# Fitting a nanobody to a helical face of a DUF7674 protein

A tyrosine sits in the middle of this site, with leucines beside it and charged helices around it. It belongs to the target, a DUF7674 domain-containing protein from Pseudomonadota, and the binder was a 118-residue nanobody. All structures and binding effects here were computed, and none was measured.

Target sequence: MNQKAHRSQLIAAIKEKFPELRAEINQERGLLLYEVAVLIRFVQAKIDLGDRESVPVAYQLLNEFYMNGNLAVSSIIRDAVAEDLVLTQTKSLDRTWAFSLLPAALKAERKAWFEFMGYKPE

Starting nanobody: QVQLQESGGGLVQAGGSLRLSCAASGYISNYNARGWYRQAPGKEREFVAAITPRGTTDYADSVKGRFTISRDNAKNTVYLQMNSLKPEDTAVYYCAAWKIRDFEIDYWGQGTQVTVSS

Computed backbone of the complex, before any changes:
């Protein structure tokens, strides 16, 4: 019952699912905020390219560790998804599909962040 | 523009404690990381600790369990509580503000000297 996912398990899972990120993550070794930011930048690029295959895989991984990670892991994922991921719509980019696919728990964290900042709801 | 001003540095014996403060002015809300870096003589500037607006923290392995970063949003101020200080912690400590996803520091303070004598 005390066993929550540790940051090393998160990093290993990211490298397994997205081996192309290994070198970039290794450059940030030991700085969890930046190791997770590598994944977030990758997900952002895939959202902007309309990659409907990669984005749900990344979302599932993020959600699993948000739900089952220790405080350090879950808090960093919460903040990264809510604060750093751009899901707004522009004339040239429709990100509605990426917002719609975001797991419910992570959507709720974005809503909480928008309320904390006083932003209009998404 | 953002300006960062450190205080609280000084000389302390090994095993002692110091508390650094970093007050920010200007629109800091566009930067989702506040934190501390340090630079010892002859070494590169290295990460110490970071905190997000909602209080998520990360620490360099060398300071985990000894240093605590915190923030007071009403005062726009970030603190670094440094306990169990070692001579190896001797450095100039810089506060910083940045966007985590950009991987680069946007603003630096002037630095404050921390010296830990054995």
């Amino acid at each position: 019952m005390n066993q929550k996912a540790h940051r090393s398990q998160l990093i290993a899972a990211i490298k397994e699912k997205f081996p192309e990120l290994r070198a970039e993550i290794n450059q940030e070794r030991g700085l969890l905020l930046y190791e997770v930011a590598v994944l977030i930048r990758f997900v952002q690029a895939k959202i902007d390219l309309g990659d409907r295959e990669s984005v749900p895989v990344a979302y599932q991984l993020l959600n699993e560790f948000y739900m089952n990670g220790n405080l350090a892991v879950s808090s960093i994922i919460r903040d990264a998804v809510a604060e750093d991921l751009v899901l707004t719509q522009t004339k040239s980019l429709d990100r509605t599909w990426a917002f719609s696919l975001l797991p419910a728990a992570l959507k709720a964290e974005r809503k909480a962040w928008f309320e904390f900042m006083g932003y209009k709801p998404e | 523009q953002v300006q960062l001003q450190e205080s609280g540095g000084g000389l302390v014996q090994a095993g002692g404690s110091l508390r650094l403060s970093c007050a920010a002015s200007g629109y800091i809300s566009n930067y989702n990381a506040r934190g501390w870096y340090r630079q010892a003589p002859g070494k590169e500037r290295e990460f110490v600790a970071a905190i997000t607006p909602r209080g998520t923290t990360d620490y360099a392995d060398s300071v985990k369990g000894r240093f605590t970063i915190s923030r007071d949003n009403a005062k726009n101020t970030v603190y670094l509580q440094m306990n169990s200080l070692k001579p190896e912690d001797t450095a100039v400590y810089y506060c910083a503000a940045w966007k985590i996803r950009d991987f680069e520091i946007d603003y630096w303070g002037q630095g404050t000297q921390v010296t830990v004598s054995s």

Numbering runs sequentially along each chain, without an antibody scheme. In the starting model, that tyrosine, the target's Y34, met the binder's framework Y37 and CDR3 residues W98, I100 and F103. Each step edited the current lead, initially the starting nanobody, and was compared with it.

## CDR2 and CDR3 along the helical face

Step 1 combined P53W and D58W in CDR2, which made for a far worse predicted binder. P53 had rested against the target's W113, while D58 formed a salt bridge with its R7 and hydrogen-bonded to its L32 and L33 backbone. The variant could not be placed reliably. Tryptophan cannot reproduce that acidic grip, though the paired edits left the blame unassigned.

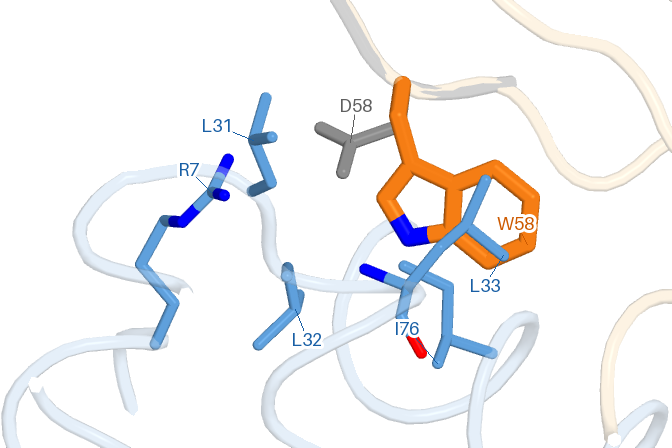
D58W laid onto the earlier pose near target R7, L32 and L33, with the old side chain gray, the new one orange and target residues blue. Only one of the repeated predictions is pictured each time, with dashes for its possible hydrogen bonds; some don't hold up in repeat predictions, and the text doesn't count them.

Step 2 built R101S, in CDR3, from the current lead, and it was computed to be much the weaker binder. R101 had lain against the target's D84 and hydrogen-bonded to its backbone. With serine no dependable pose emerged, so this design may have relied on the long side chain's reach.

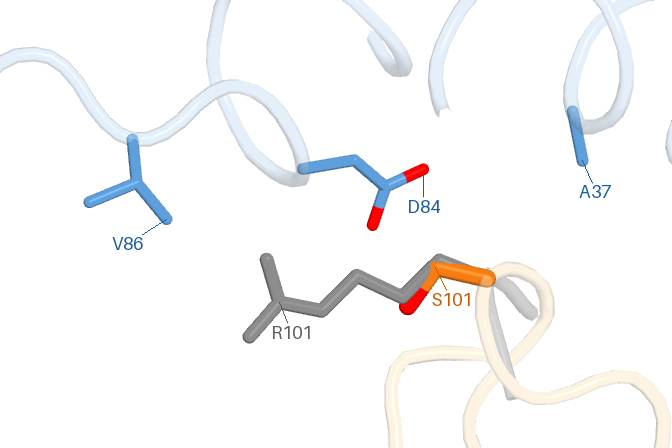
R101S beside target A37, D84 and V86.

Step 3 paired T57L in CDR2 with F103T in CDR3, and the prediction was that they weakened binding severely. T57 had no lasting target contact, but F103 had covered the target's E28, Y34, A37, V38 and R41. Threonine offers much less surface, although the unresolved pose could not show which edit mattered.

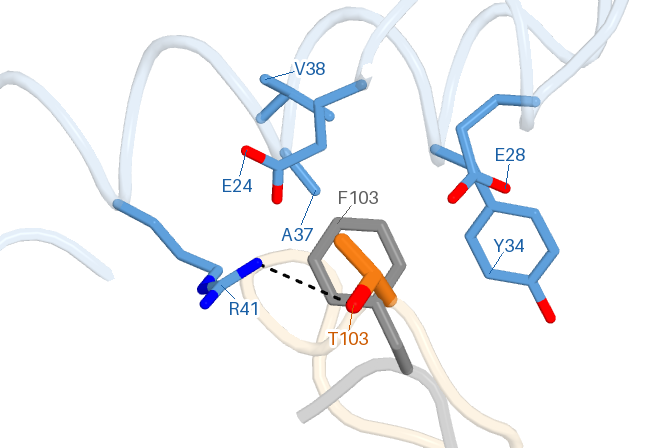
F103T among target E28, Y34, A37, V38 and R41.

Step 4 tried T57I alone, which was modelled to bind far worse than the current lead. Its placement was uncertain, and contacts did not explain the loss, since T57 made no consistent ones. It also meant that F103T could not simply be blamed for step 3.

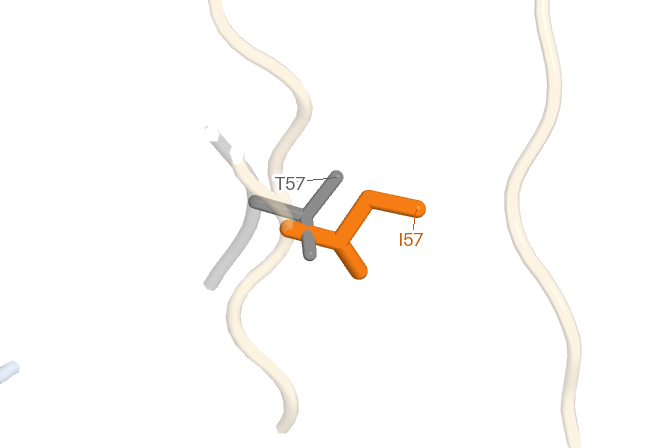
T57I, with no target residue close enough to draw.

In step 5, predicted binding by the D58G variant trailed far behind the current lead. Glycine removed the carboxylate that had held the target's R7 and the L32 and L33 backbone, and no convincing complex formed. I read this as evidence for an anchor, since backbone NH groups beside an arginine make a natural home for an acid.

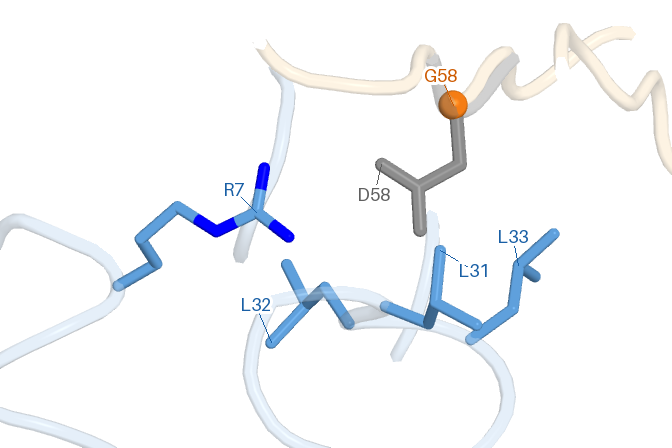
D58G laid onto the earlier pose near target R7, L32 and L33.

Step 6, R54S in CDR2, made for a much poorer binder in the calculations. R54 had formed salt bridges with the target's D79 and E83 and lain along its W113, F116 and similarly charged R78. Serine has neither the charge nor the length, which may be why the variant found no settled position.

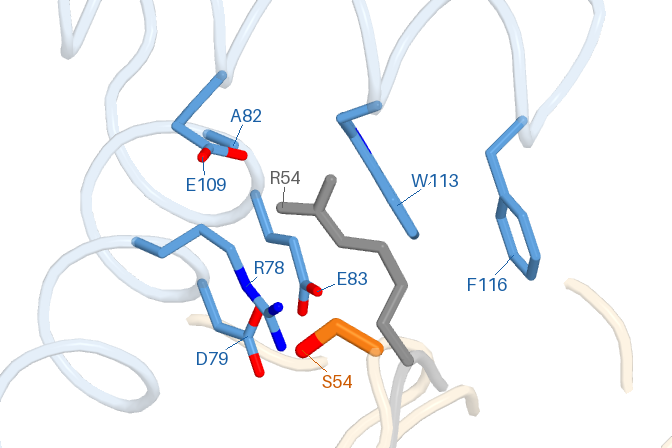
R54S laid onto the earlier pose near target R78, D79, E83, W113 and F116.

Step 7 put I100L into CDR3, and this variant was predicted to be the weaker binder by a wide margin. I100 had nestled against the target's L33 and Y34. Leucine is similarly hydrophobic but branches farther from the backbone, so shape may have mattered. No trustworthy pose was available to check.

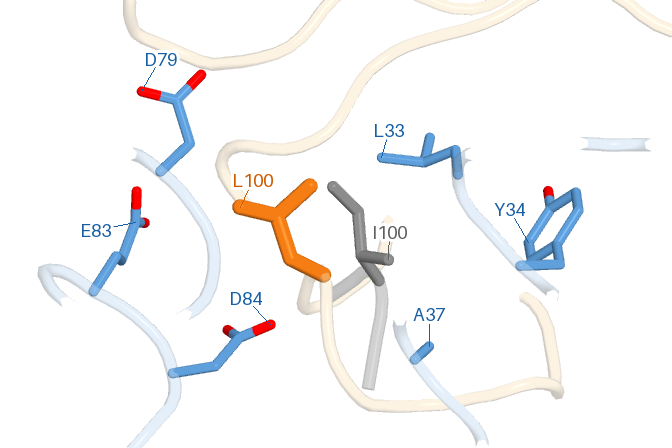
I100L near target L33, Y34 and D84.

Step 8 joined R54Y with I100V, a pair expected to weaken binding sharply. Tyrosine removed the charge facing the target's D79 and E83, and valine trimmed the side chain touching its L33 and Y34. Either could have left the binding mode undefined, and the starting nanobody remained the current lead.

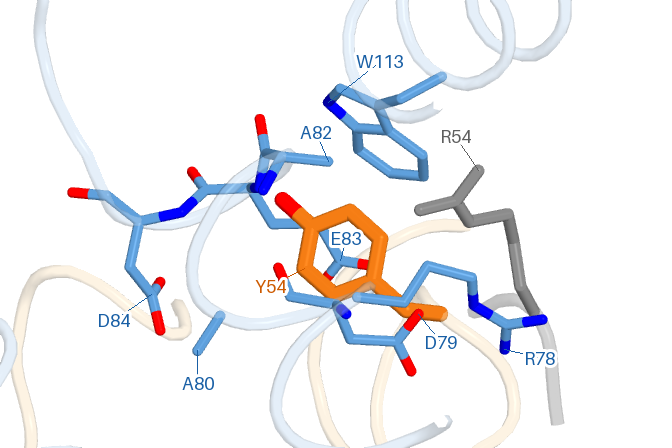
R54Y laid onto the earlier pose near target R78, D79, E83 and W113.

## The charged patches

Step 9 introduced D58E and F103R, which together were predicted to bind better than the current lead. E58 kept the salt bridge to the target's R7 and the backbone hydrogen bonds, and leaned on its L31 and L32. R103 gave up most of phenylalanine's contacts but formed a salt bridge with the target's E24, while still lying against its positive R41.

Elsewhere, the binder's T52 settled against the target's D79, the R101 backbone bonded to the target's R41, and I100 lost touch with Y34. This step could not divide the credit, and both edits were carried forward.

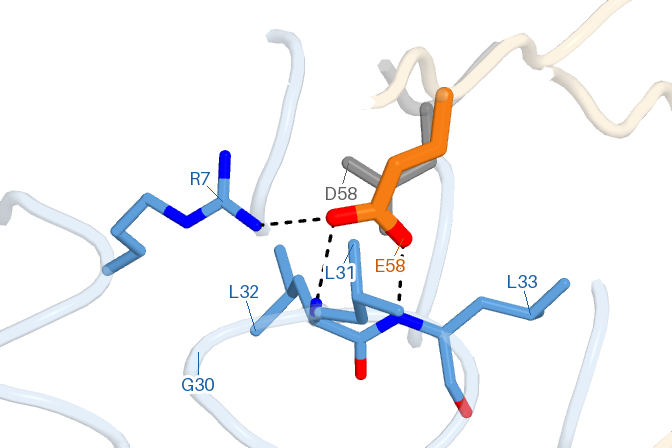
D58E beside target R7, L31, L32 and L33.

In step 10, computed binding by the CDR1 variant N32S fell short of the current lead. N32 had hydrogen-bonded to the target's E83 and D84. Serine only grazed them, presumably because it was too short.

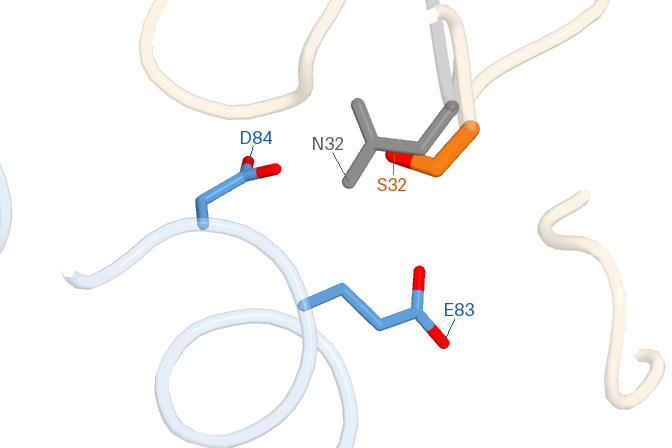
N32S facing target E83 and D84.

Step 11 combined R54I and T56I in CDR2 and made for a far worse predicted binder. In the current lead, R54 lay along the target's R78, W113 and F116 and paired with its E109. T56 touched the target's S75 and I76 and hydrogen-bonded to R78 and D79. Isoleucine side chains can make neither salt bridges nor hydrogen bonds, a plausible reason the pair could not be positioned with any certainty.

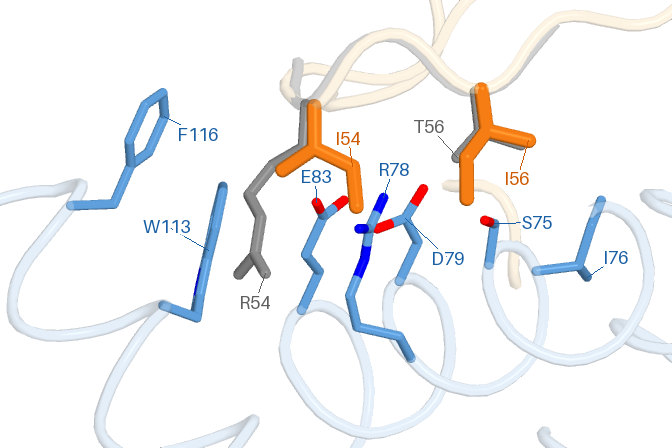
R54I and T56I laid onto the earlier pose near target S75, I76, R78, D79 and W113.

Step 12 built R101S again, now on the E58 and R103 background, and it was predicted to be the stronger binder. Serine kept the backbone hydrogen bonds to the target's R41 and D84, bonded to the D84 side chain and touched I40. The binder's K64 also no longer sat near the target's like-charged R7.

The same edit had fared very badly in step 2. Perhaps the newer background held CDR3 well enough for a short hydroxyl to replace arginine's reach. This variant became the current lead.

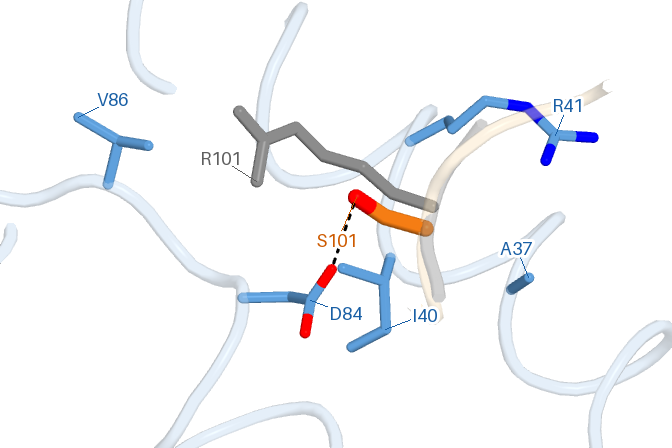
R101S beside target I40, R41 and D84.

## The aromatic patch and the rim

Step 13 was P53Y, and the model suggested that it strengthened binding. Proline had touched the target's E83 and W113, whereas tyrosine spread across W113, F116 and M117, a hydrophobic patch well suited to a flat ring. That apparently outweighed the loss of the binder's N32 hydrogen bonds to E83 and D84, and Y53 joined the current lead.

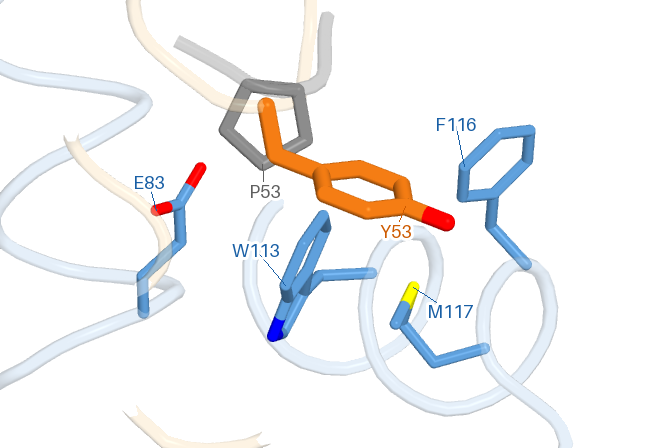
P53Y near target E83, W113, F116 and M117.

Step 14, R103H, was computed to bind worse than the current lead. Histidine still touched the target's R41 and avoided the like-charge pairing, but lost the salt bridge to E24. Being shorter and mostly neutral, it was probably a poor partner for that glutamate.

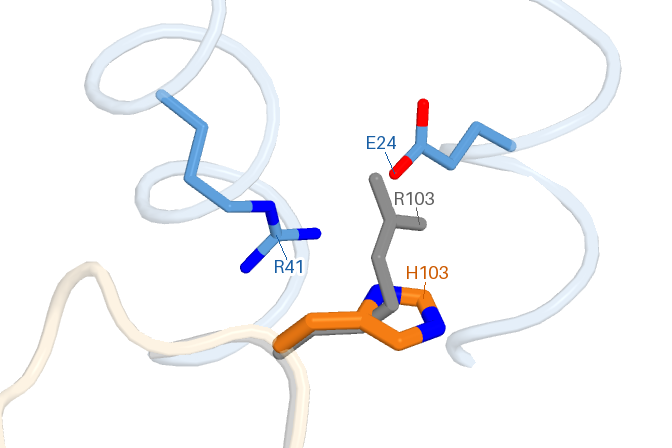
R103H near target E24 and R41.

In step 15, predicted binding by the CDR3 variant I105V resembled that of the current lead. I105 had only brushed the target's Y34, and valine made no regular contact, so there was little to lose. The binder's I100 also slipped away from the target's L33. The edit was not kept.

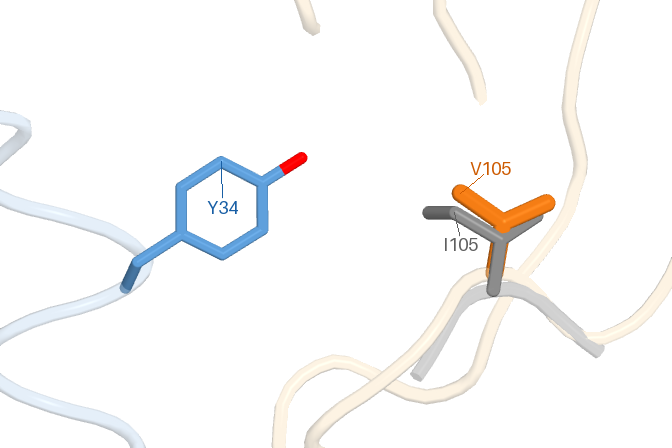
I105V near target Y34.

Step 16, R54N, made for a worse binder in the model. By then R54 lay along the target's R78 and W113 without a salt bridge. Asparagine exchanged those contacts for hydrogen bonds to the target's D79 and E83, and I100 replaced S101 in resting against its D84. New hydrogen bonds apparently did not repay the loss of arginine's long, stackable side chain.

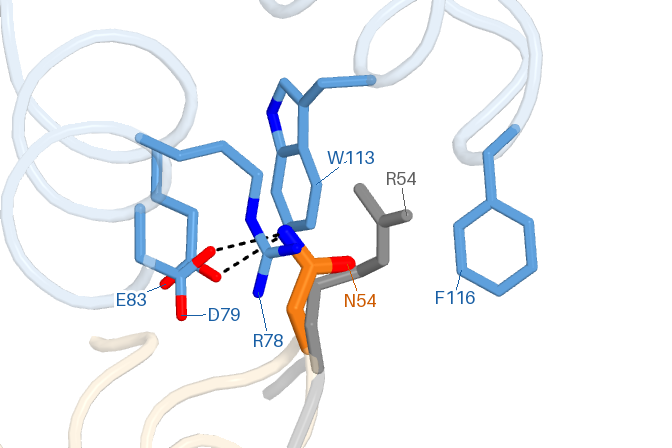
R54N among target R78, D79, E83 and W113.

Step 17 built the reversion R103F from the current lead, and it was the weaker predicted binder. Phenylalanine touched only the target's R41, and new contacts from the binder's N32 to W113 and I100 to D84 did not compensate. This isolated a benefit of R103 in this background, most likely its E24 salt bridge, which histidine had also lacked.

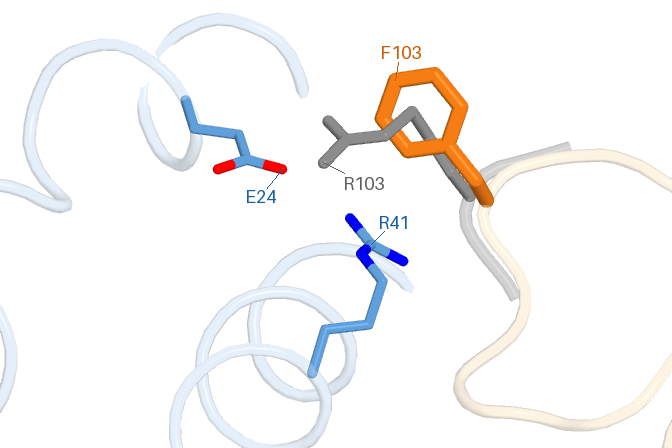
R103F near target E24 and R41.

Step 18 placed S29E in CDR1, and the prediction was that it left binding about unchanged. Serine had skimmed the target's Y119, and glutamate found no stable partner, as might happen at an exposed edge. The current lead stayed.

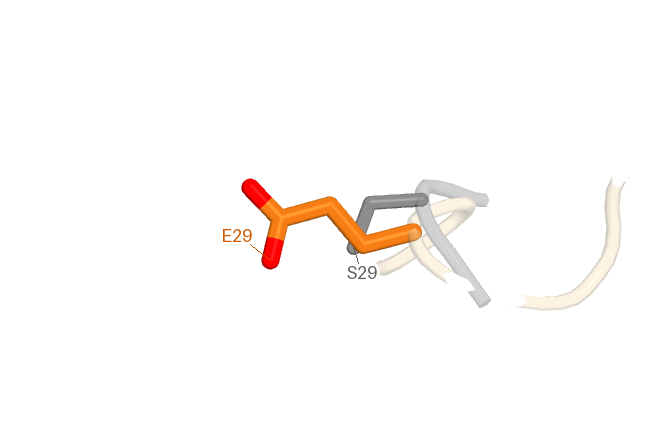
S29E, with no target residue close enough to draw.

Step 19, Y59D in CDR2, was expected to bind about as well as the current lead. Tyrosine had made only glancing contact with the target's L31, and aspartate kept none, suggesting that the ring contributed little. This edit was also left behind.

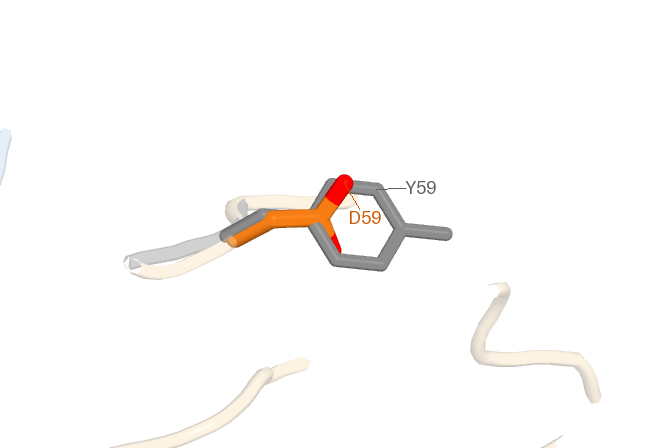
Y59D, with no target residue close enough to draw.

## The whole interface

The best design came from step 13 and carried P53Y, D58E, R101S and F103R. It was predicted to bind far better than the start, with a confidently modelled interface.

Final nanobody: QVQLQESGGGLVQAGGSLRLSCAASGYISNYNARGWYRQAPGKEREFVAAITYRGTTEYADSVKGRFTISRDNAKNTVYLQMNSLKPEDTAVYYCAAWKISDREIDYWGQGTQVTVSS

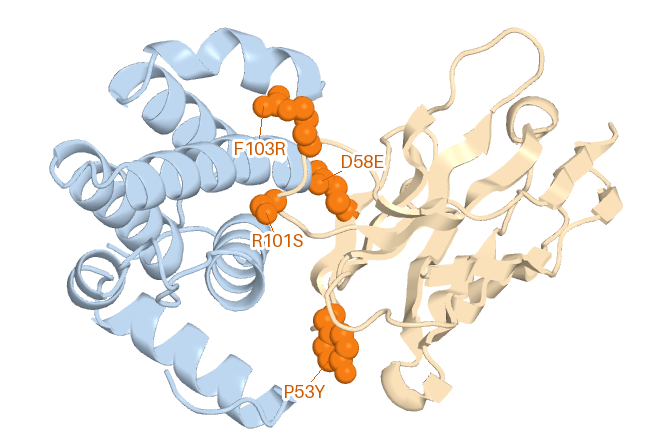
The final complex, with the target pale blue, the binder pale orange and the side chains that differ from the start as orange spheres.

The predictions favor an acid at binder position 58 for the target's R7 and the L32 and L33 backbone, although glutamate was never compared with aspartate on its own. They favor tyrosine at 53 over the target's W113, F116 and M117, arginine at 54 along its R78 and W113, and arginine at 103 reaching its E24. Serine at 101 suited the target's D84, but only once E58 and R103 were present.

The binder's Y37, F47 and W98 surrounded the target's Y34, while T52 and T56 hydrogen-bonded to its D79, though none was tested alone. The predictions argue against shortening the binder's R54, removing the acid at 58, losing the charge at 103 and, in the backgrounds tried, replacing N32, T57 or I100. The edits at 29, 59 and 105, on the fringe of the interface, made little predicted difference.